Designing a nanobody against a Lachnospiraceae 5-formyltetrahydrofolate cyclo-ligase

The target was 5-formyltetrahydrofolate cyclo-ligase, a folate metabolism enzyme, from Lachnospiraceae. Its sequence: MWDTQKADLRKQMRGLLKAVSAEEKTAWDREVCRRVLSRPEISGADRILGYMALSWETGTRKLLEKLLREGKRVALPRVVMDGKNSQEKGPWMVFFEIRSMDDLEEGAFHILEPGGHCPKADWRTAPVLVPGMAFTPDGRRLGKGGGYYDCFLEREPDHETLALAYGFQMVETLPGEEHDRPVDMVITPEQIFFSGRHRGK

The binder was a 119-residue nanobody, starting from: QVQLAETGGGLVQPGGARTLSCAASESIDDFDMMGWYRQAPGKPRELVAEISFDDRTFYGDSLKGRFTISRDNAANTVNLQMNNLAPEDTALYYCNAGLMDSVSAKAYWGQGTQVTVSS

Modelled complex:
Amino acid sequence: MWDTQKADLRKQMRGLLKAVSAEEKTAWDREVCRRVLSRPEISGADRILGYMALSWETGTRKLLEKLLREGKRVALPRVVMDGKNSQEKGPWMVFFEIRSMDDLEEGAFHILEPGGHCPKADWRTAPVLVPGMAFTPDGRRLGKGGGYYDCFLEREPDHETLALAYGFQMVETLPGEEHDRPVDMVITPEQIFFSGRHRGK
Amino acid sequence: QVQLAETGGGLVQPGGARTLSCAASESIDDFDMMGWYRQAPGKPRELVAEISFDDRTFYGDSLKGRFTISRDNAANTVNLQMNNLAPEDTALYYCNAGLMDSVSAKAYWGQGTQVTVSS
Repeated sequence: MWDTQKADLRKQMRGLLKAVSAEEKTAWDREVCRRVLSRPEISGADRILGYMALSWETGTRKLLEKLLREGKRVALPRVVMDGKNSQEKGPWMVFFEIRSMDDLEEGAFHILEPGGHCPKADWRTAPVLVPGMAFTPDGRRLGKGGGYYDCFLEREPDHETLALAYGFQMVETLPGEEHDRPVDMVITPEQIFFSGRHRGK
Repeated sequence: QVQLAETGGGLVQPGGARTLSCAASESIDDFDMMGWYRQAPGKPRELVAEISFDDRTFYGDSLKGRFTISRDNAANTVNLQMNNLAPEDTALYYCNAGLMDSVSAKAYWGQGTQVTVSS
């Protein structure tokens, strides 16, 4: 039941993402970037855990470039040991510090990830930018089904979490697991939705 | 369980054309990326073409605009039109499909279809 409902919602969101014009995307990405940079959780932080958005996601390239230009330290995720070959239990998603966008390398399907030379970032309280397919105003998130962010945030619960989305990705309800941790806020081009978990008074 | 099936391979004369099709057991709209790779004997597998669910296309560097990837939602296939084929295009052609987020991809592969361009 819930797996089917999640799949249907992901399919609906893919259709909406496909319909976004280049002009709309440019304007919406610019406004999300502005809102993120204005947050005290970001402006007051030395270290940011980000992500490099896929071409159809809310864009992050310009945001990451601006953070680096402002002298902030930025780390991006890479999957380590993409299988069950390791004898250690650990996160399959690990963050690595980049010093410029030139530290990114292309992986499978043109995913940009930090190169092998990038040092591991163990920044357990840094604000984290979070992607997703759909969100509720109270911060519940539908991802792509890999569970990497949910697992990471469960292991490291002290991050302030800022999800980035287009307005149409906001939905009233999500089929949900009781274990899923809501994000602290969802930032759209039009407004910011603060969850009950948000601590910035 | 995702299964991909390639069709359209076979023997072709130099300068000829051929269309490969990849059918998926699931809707092709359910994948973020689908595409084609090829492997000639003794050579590494190389990208031929990929297409995203939002119709962005990517091509391997050496194809010189001779190949075109497209989606056919009615047939539920991703197709590769190959024109002006030459003996160096002889290879086993694999369809692939990806489910991806910003940090990882899960790839599915077909068994491949042989294209042989006579010398």

The target site included helix residues K11, R14, L17, K18, Y148 and Y149, strand residues P77, V79, M93 and H110 to L112, and loop residues such as Y51, L54, W56, E57, F109 and K144. Numbering is sequential along each chain, with no antibody scheme, and every replacement is in the binder. All structures and outcomes here are unverified predictions from a structural model.

For the D54->T, G98->A variant, we'd expect stronger binding than the starting design's. In CDR2, T54 lay against target K18 as the aspartate had. In CDR3, glycine had only grazed target F109, whereas alanine packed against it, though binder M33 lost its contact there. The added methyl may have filled a small gap beside the ring. Both replacements were kept in the running best.

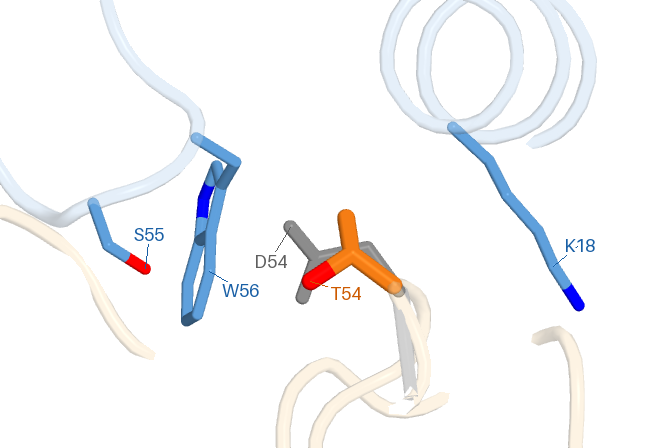
D54->T with target K18, S55 and W56; close-ups show old side chains in gray, new ones in orange and target residues in blue. Dashes in these pictures mark polar contacts in a single prediction; the text counts only contacts that most of the models share.

The D55->S, S104->L variant, set against the running best, was a weaker predicted binder. Serine gave up CDR2's salt bridge to target K18, while leucine in CDR3 simply maintained the packing on target Y148. The lost charge pair was a plausible cost.

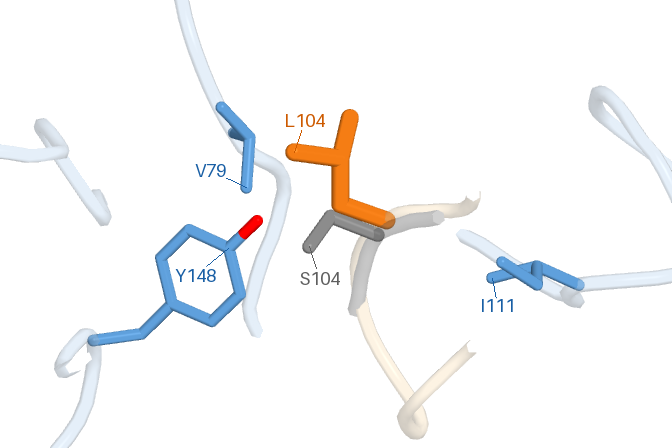
S104->L with target V79, I111 and Y148.

With M33->P and L99->Q, predicted binding deteriorated sharply. P33 in CDR1 gained packing on target F109, and Q99 lost leucine's faint contact with target R14. The pose shifted, and binder D30 and D32 lost their hydrogen bond and salt bridge to that arginine. Proline may have distorted the loop. The variant was dropped.

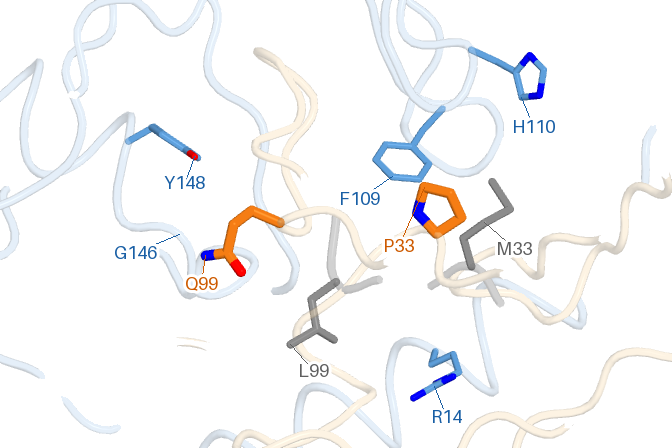
M33->P and L99->Q with target R14, F109, H110, G146 and Y148.

Think of D32->E, D55->P, R56->Y and S102->D as a large predicted downgrade from the running best. Binder D32 had formed salt bridges with both target R14 and K144, but the longer glutamate held only the arginine. P55 lost the bridge to target K18, and Y56 traded a hydrogen bond to target S55 for packing on target W56. D102 also put a negative charge near target E57, so several electrostatic penalties may have added up.

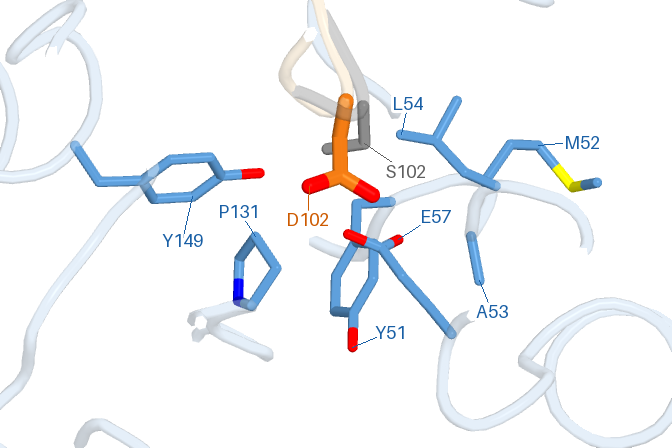
S102->D with target Y51, M52, L54, E57, P131 and Y149.

After F31->Y, R56->W, S102->A and V103->P, modelled binding fell below the running best's. Y31 made a backbone hydrogen bond to target R14, and A102 packed on target L54. However, proline lost valine's contact with target Y148, tryptophan lost the hydrogen bond to target S55, and binder D55 lost its salt bridge. Any of these losses could have mattered.

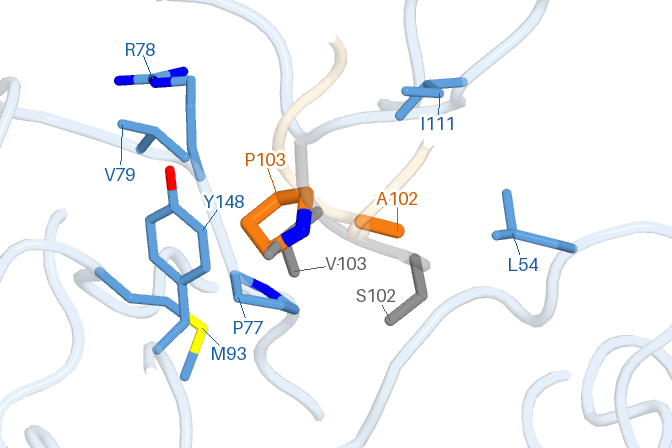
V103->P and S102->A with target L54, P77, R78, V79, M93 and Y148.

For D30->W, T54->W, R56->N and N96->L, we'd expect weaker binding than the running best's. W30 touched target A7 in place of the backbone hydrogen bond to target R14. Binder W54 spread across target R14, K18 and W56, while binder F53 lost target L17, perhaps crowded by its new neighbor. The other two replacements kept their original partners.

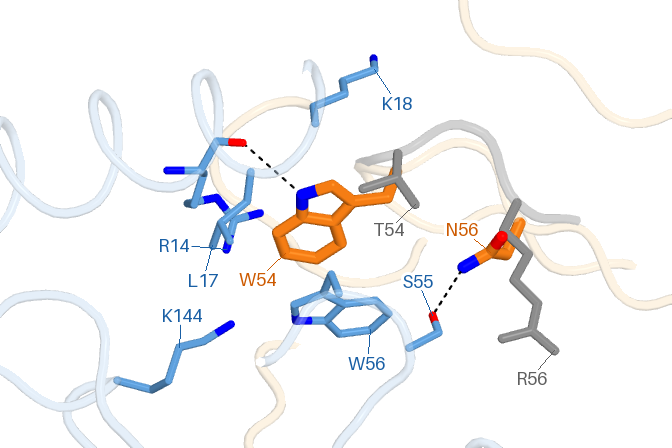
T54->W and R56->N with target R14, L17, K18, S55, W56 and K144.

The F53->Y, A98->F, V103->F, S104->T variant was predicted to bind far more weakly than the running best. Y53 lost phenylalanine's packing on target R14 and L17. F98 stayed on target F109, but binder N96 came off it. F103 and T104 added contacts with target Y149 and V79, respectively, yet these larger side chains may have fitted poorly.

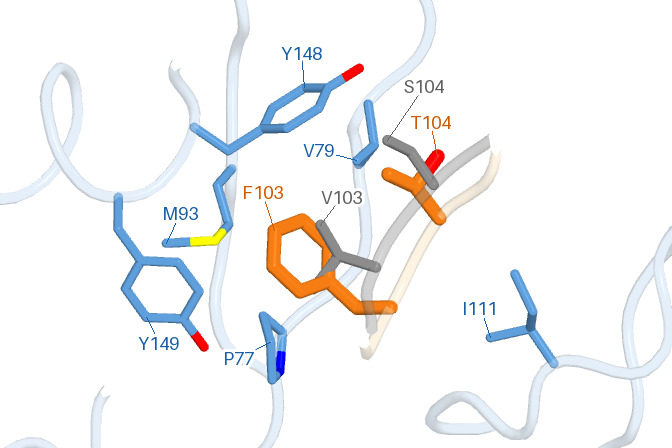
V103->F and S104->T with target P77, V79, M93, I111, Y148 and Y149.

With D32->Y and A107->P, predicted binding dropped steeply against the running best. Proline still packed on target F109 and tyrosine on target W56, but a neutral ring could not keep the salt bridges to target R14 and K144. As in the glutamate variant, binder M100 also lost its backbone hydrogen bond to that lysine, suggesting that the aspartate helped organize this region.

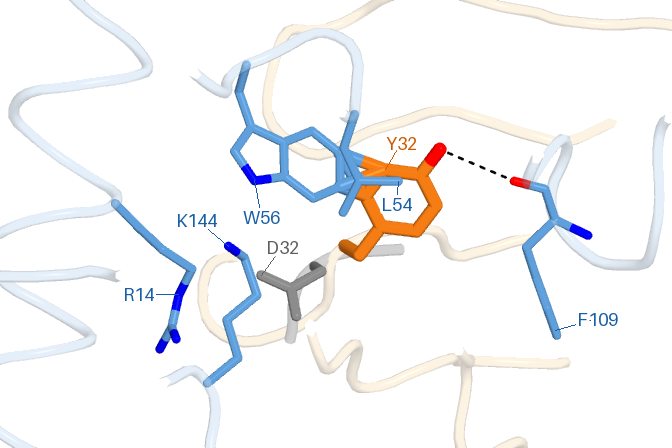
D32->Y with target R14, L54, W56, F109 and K144.

Think of D30->N, L99->I, M100->L and D101->S as a predicted upgrade. N30 preserved the backbone hydrogen bond to target R14. I99 gained packing on target K144, which S101 touched as aspartate had. L100 lost methionine's reach to target L54 and I111 but kept W56, F109 and the backbone hydrogen bond to K144. Binder S27 and D29 also engaged target K11. No replacement could be credited alone, and all four were carried forward.

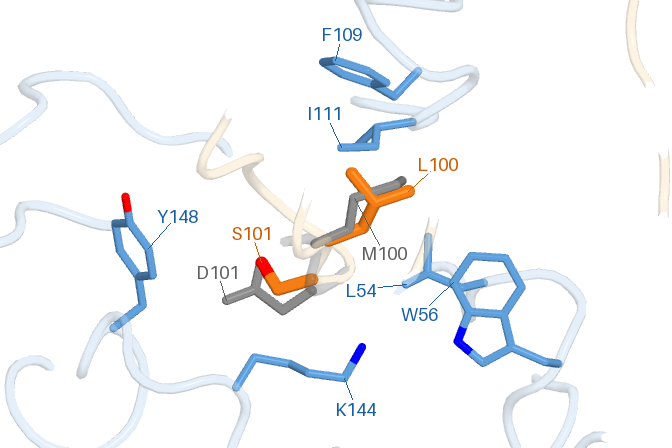
M100->L and D101->S with target L54, W56, F109, I111, K144 and Y148.

After D29->L, S52->T, F58->L and S104->A, modelled binding improved on the running best. L29 stayed on target K11, whose long hydrocarbon stem can suit a nonpolar partner. Threonine's extra methyl may have helped turn a glancing contact with target W56 into packing. L58 largely withdrew from target H110, where binder E50 now packed. A104 kept its packing on target Y148 without serine's hydrogen bond. This became the running best.

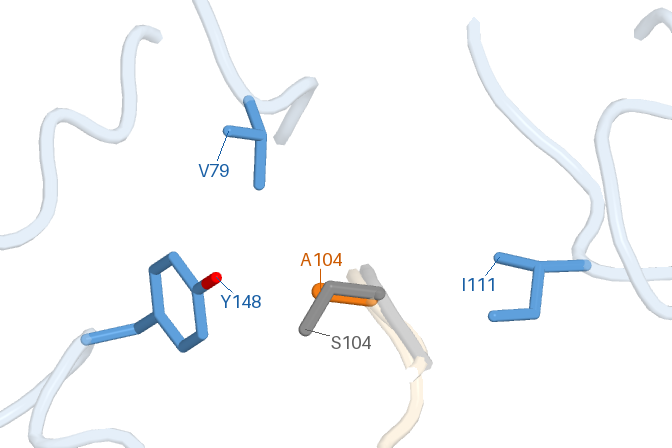
S104->A with target V79, I111 and Y148.

For L29->P, L58->D, S101->P and A105->G, we'd expect much weaker binding than the running best's. P29 gained a backbone hydrogen bond to target R14, and position 58 remained peripheral. In CDR3, P101 left target K144 for Y148, and glycine lost alanine's packing on target F109. The pose moved and binder L100 came off target W56, possibly because the loop had changed shape.

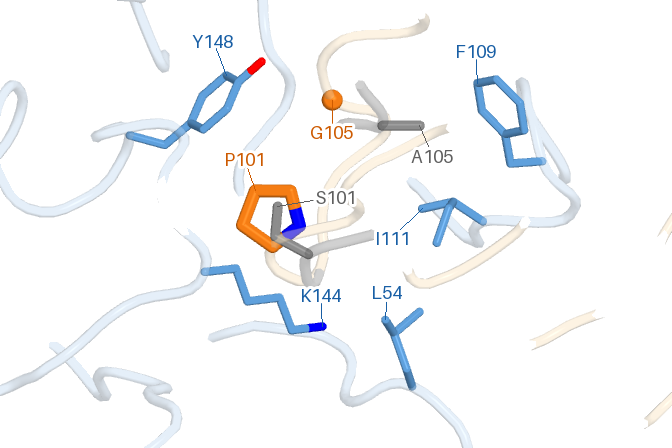
S101->P and A105->G with target L54, F109, I111, K144 and Y148.

The L58->I, L100->Y variant, set against the running best, was a far weaker predicted binder. I58, like leucine, hardly reached target H110. Y100 added packing on target L54 and I111 and a hydrogen bond to the backbone of target F109. But binder N96 and A98 both lost that phenylalanine, so the bulky ring may have gained contacts at its neighbors' expense.

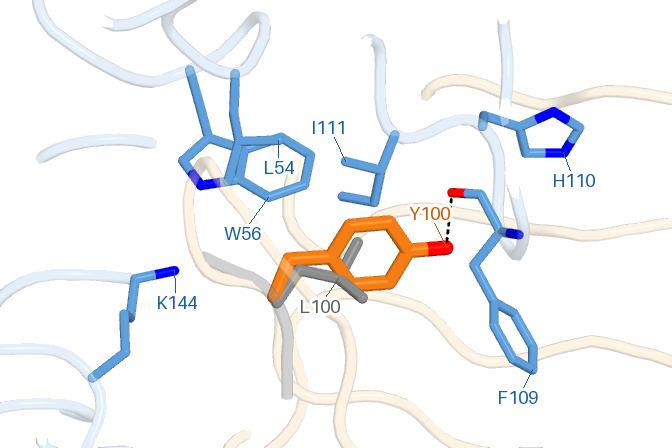
L100->Y with target L54, W56, F109, H110, I111 and K144.

With F53->L and D55->Q, predicted binding declined from the running best. Binder F53 had spanned target R14, L17, K18 and W56, while leucine reached only R14 and W56. Glutamine lay against target K18 without a salt bridge. Lost coverage, lost charge or both could explain the result.

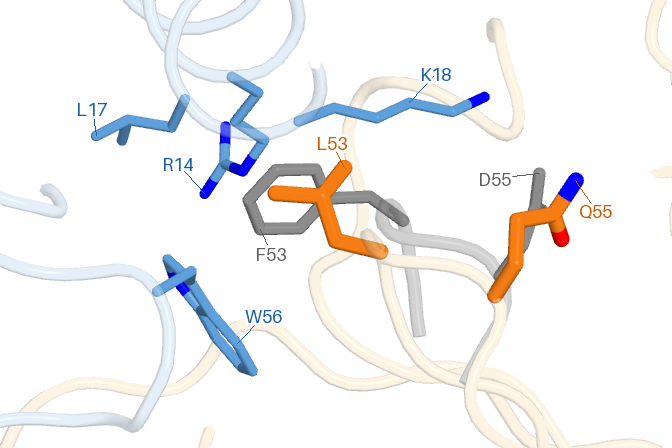
F53->L and D55->Q with target R14, L17, K18 and W56.

Think of L29->I, T54->I, S101->P and A107->V as a major predicted downgrade from the running best. I29 and V107 kept their partners, target K11 and F109, and I54 packed more fully on target K18 and W56. P101 again swapped target K144 for Y148. The contacts did not explain so large a drop, though proline's backbone restriction was a suspect.

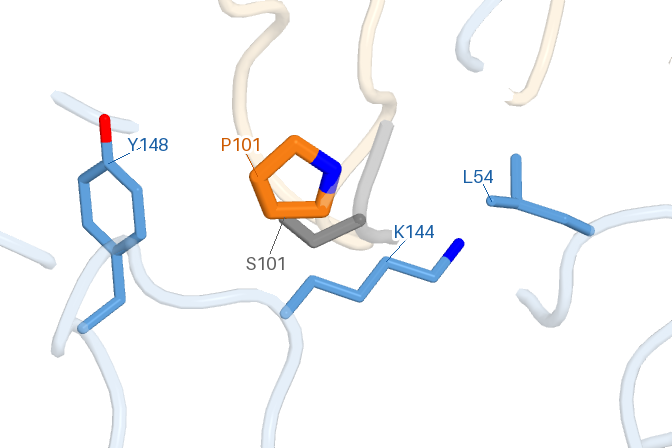
S101->P with target L54, K144 and Y148.

After S102->T and V103->I, modelled binding remained comparable to the running best's. Threonine kept target Y51 and added P131, while isoleucine covered the same target P77, V79, M93 and Y148 as valine. There was apparently room for an extra carbon at each position, but no clear benefit, and neither was kept.

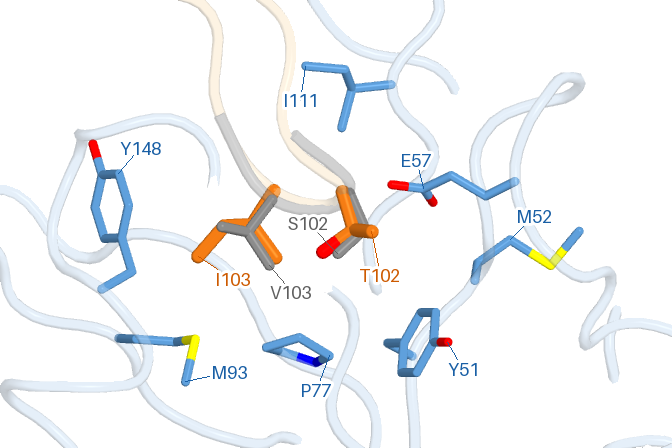
S102->T and V103->I with target Y51, M52, E57, P77, M93, I111 and Y148.

For T52->V, F53->V, A98->V and L100->Q, we'd expect far weaker binding than the running best's. V52 still packed on target W56, but V53 lost target L17 and K18. Polar Q100 traded packing on target F109 for a hydrogen bond to its backbone. V98 stayed on that ring while binder N96 lost it, as in the F98 variant, hinting at limited room. This variant was also dropped.

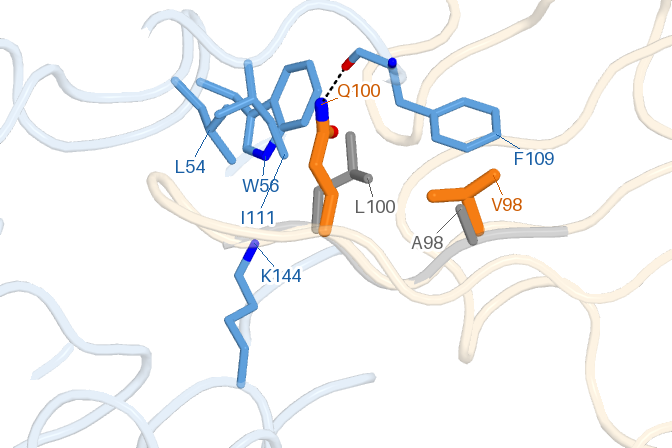
L100->Q and A98->V with target L54, W56, F109, I111 and K144.

The best design overall combined D29->L, D30->N, S52->T, D54->T, F58->L, G98->A, L99->I, M100->L, D101->S and S104->A. It had a confidently modelled interface and was predicted to bind far better than the start. Its sequence: QVQLAETGGGLVQPGGARTLSCAASESILNFDMMGWYRQAPGKPRELVAEITFTDRTLYGDSLKGRFTISRDNAANTVNLQMNNLAPEDTALYYCNAAILSSVAAKAYWGQGTQVTVSS

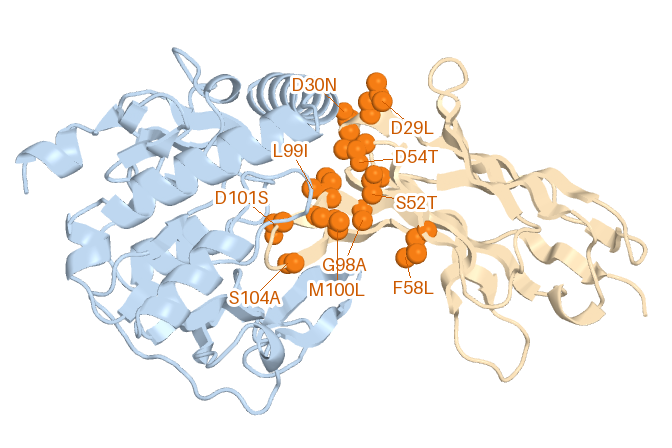
The whole final complex, with the target in pale blue, the binder in pale orange and side chains differing from the start as orange spheres.

Since replacements always came in groups, preferences at individual positions are inferences. On the target's basic side, the predictions favored binder D32 bridging target R14 and K144, and binder D55 pairing with target K18. They also favored phenylalanine at binder 53, covering target L17 and W56, with threonines on either side.

In CDR3, the predictions favored modest nonpolar side chains: alanines at 98, 105 and 107 against target F109, isoleucine at 99 against target K144, leucine at 100 between target W56 and F109, valine or isoleucine at 103 against target P77, V79 and M93, and alanine at 104 against target Y148. They argued against removing either key aspartate, placing an acid near target E57, putting proline at binder 33 or 101, and adding aromatic bulk at binder 98, 100 or 103, even where it made new contacts.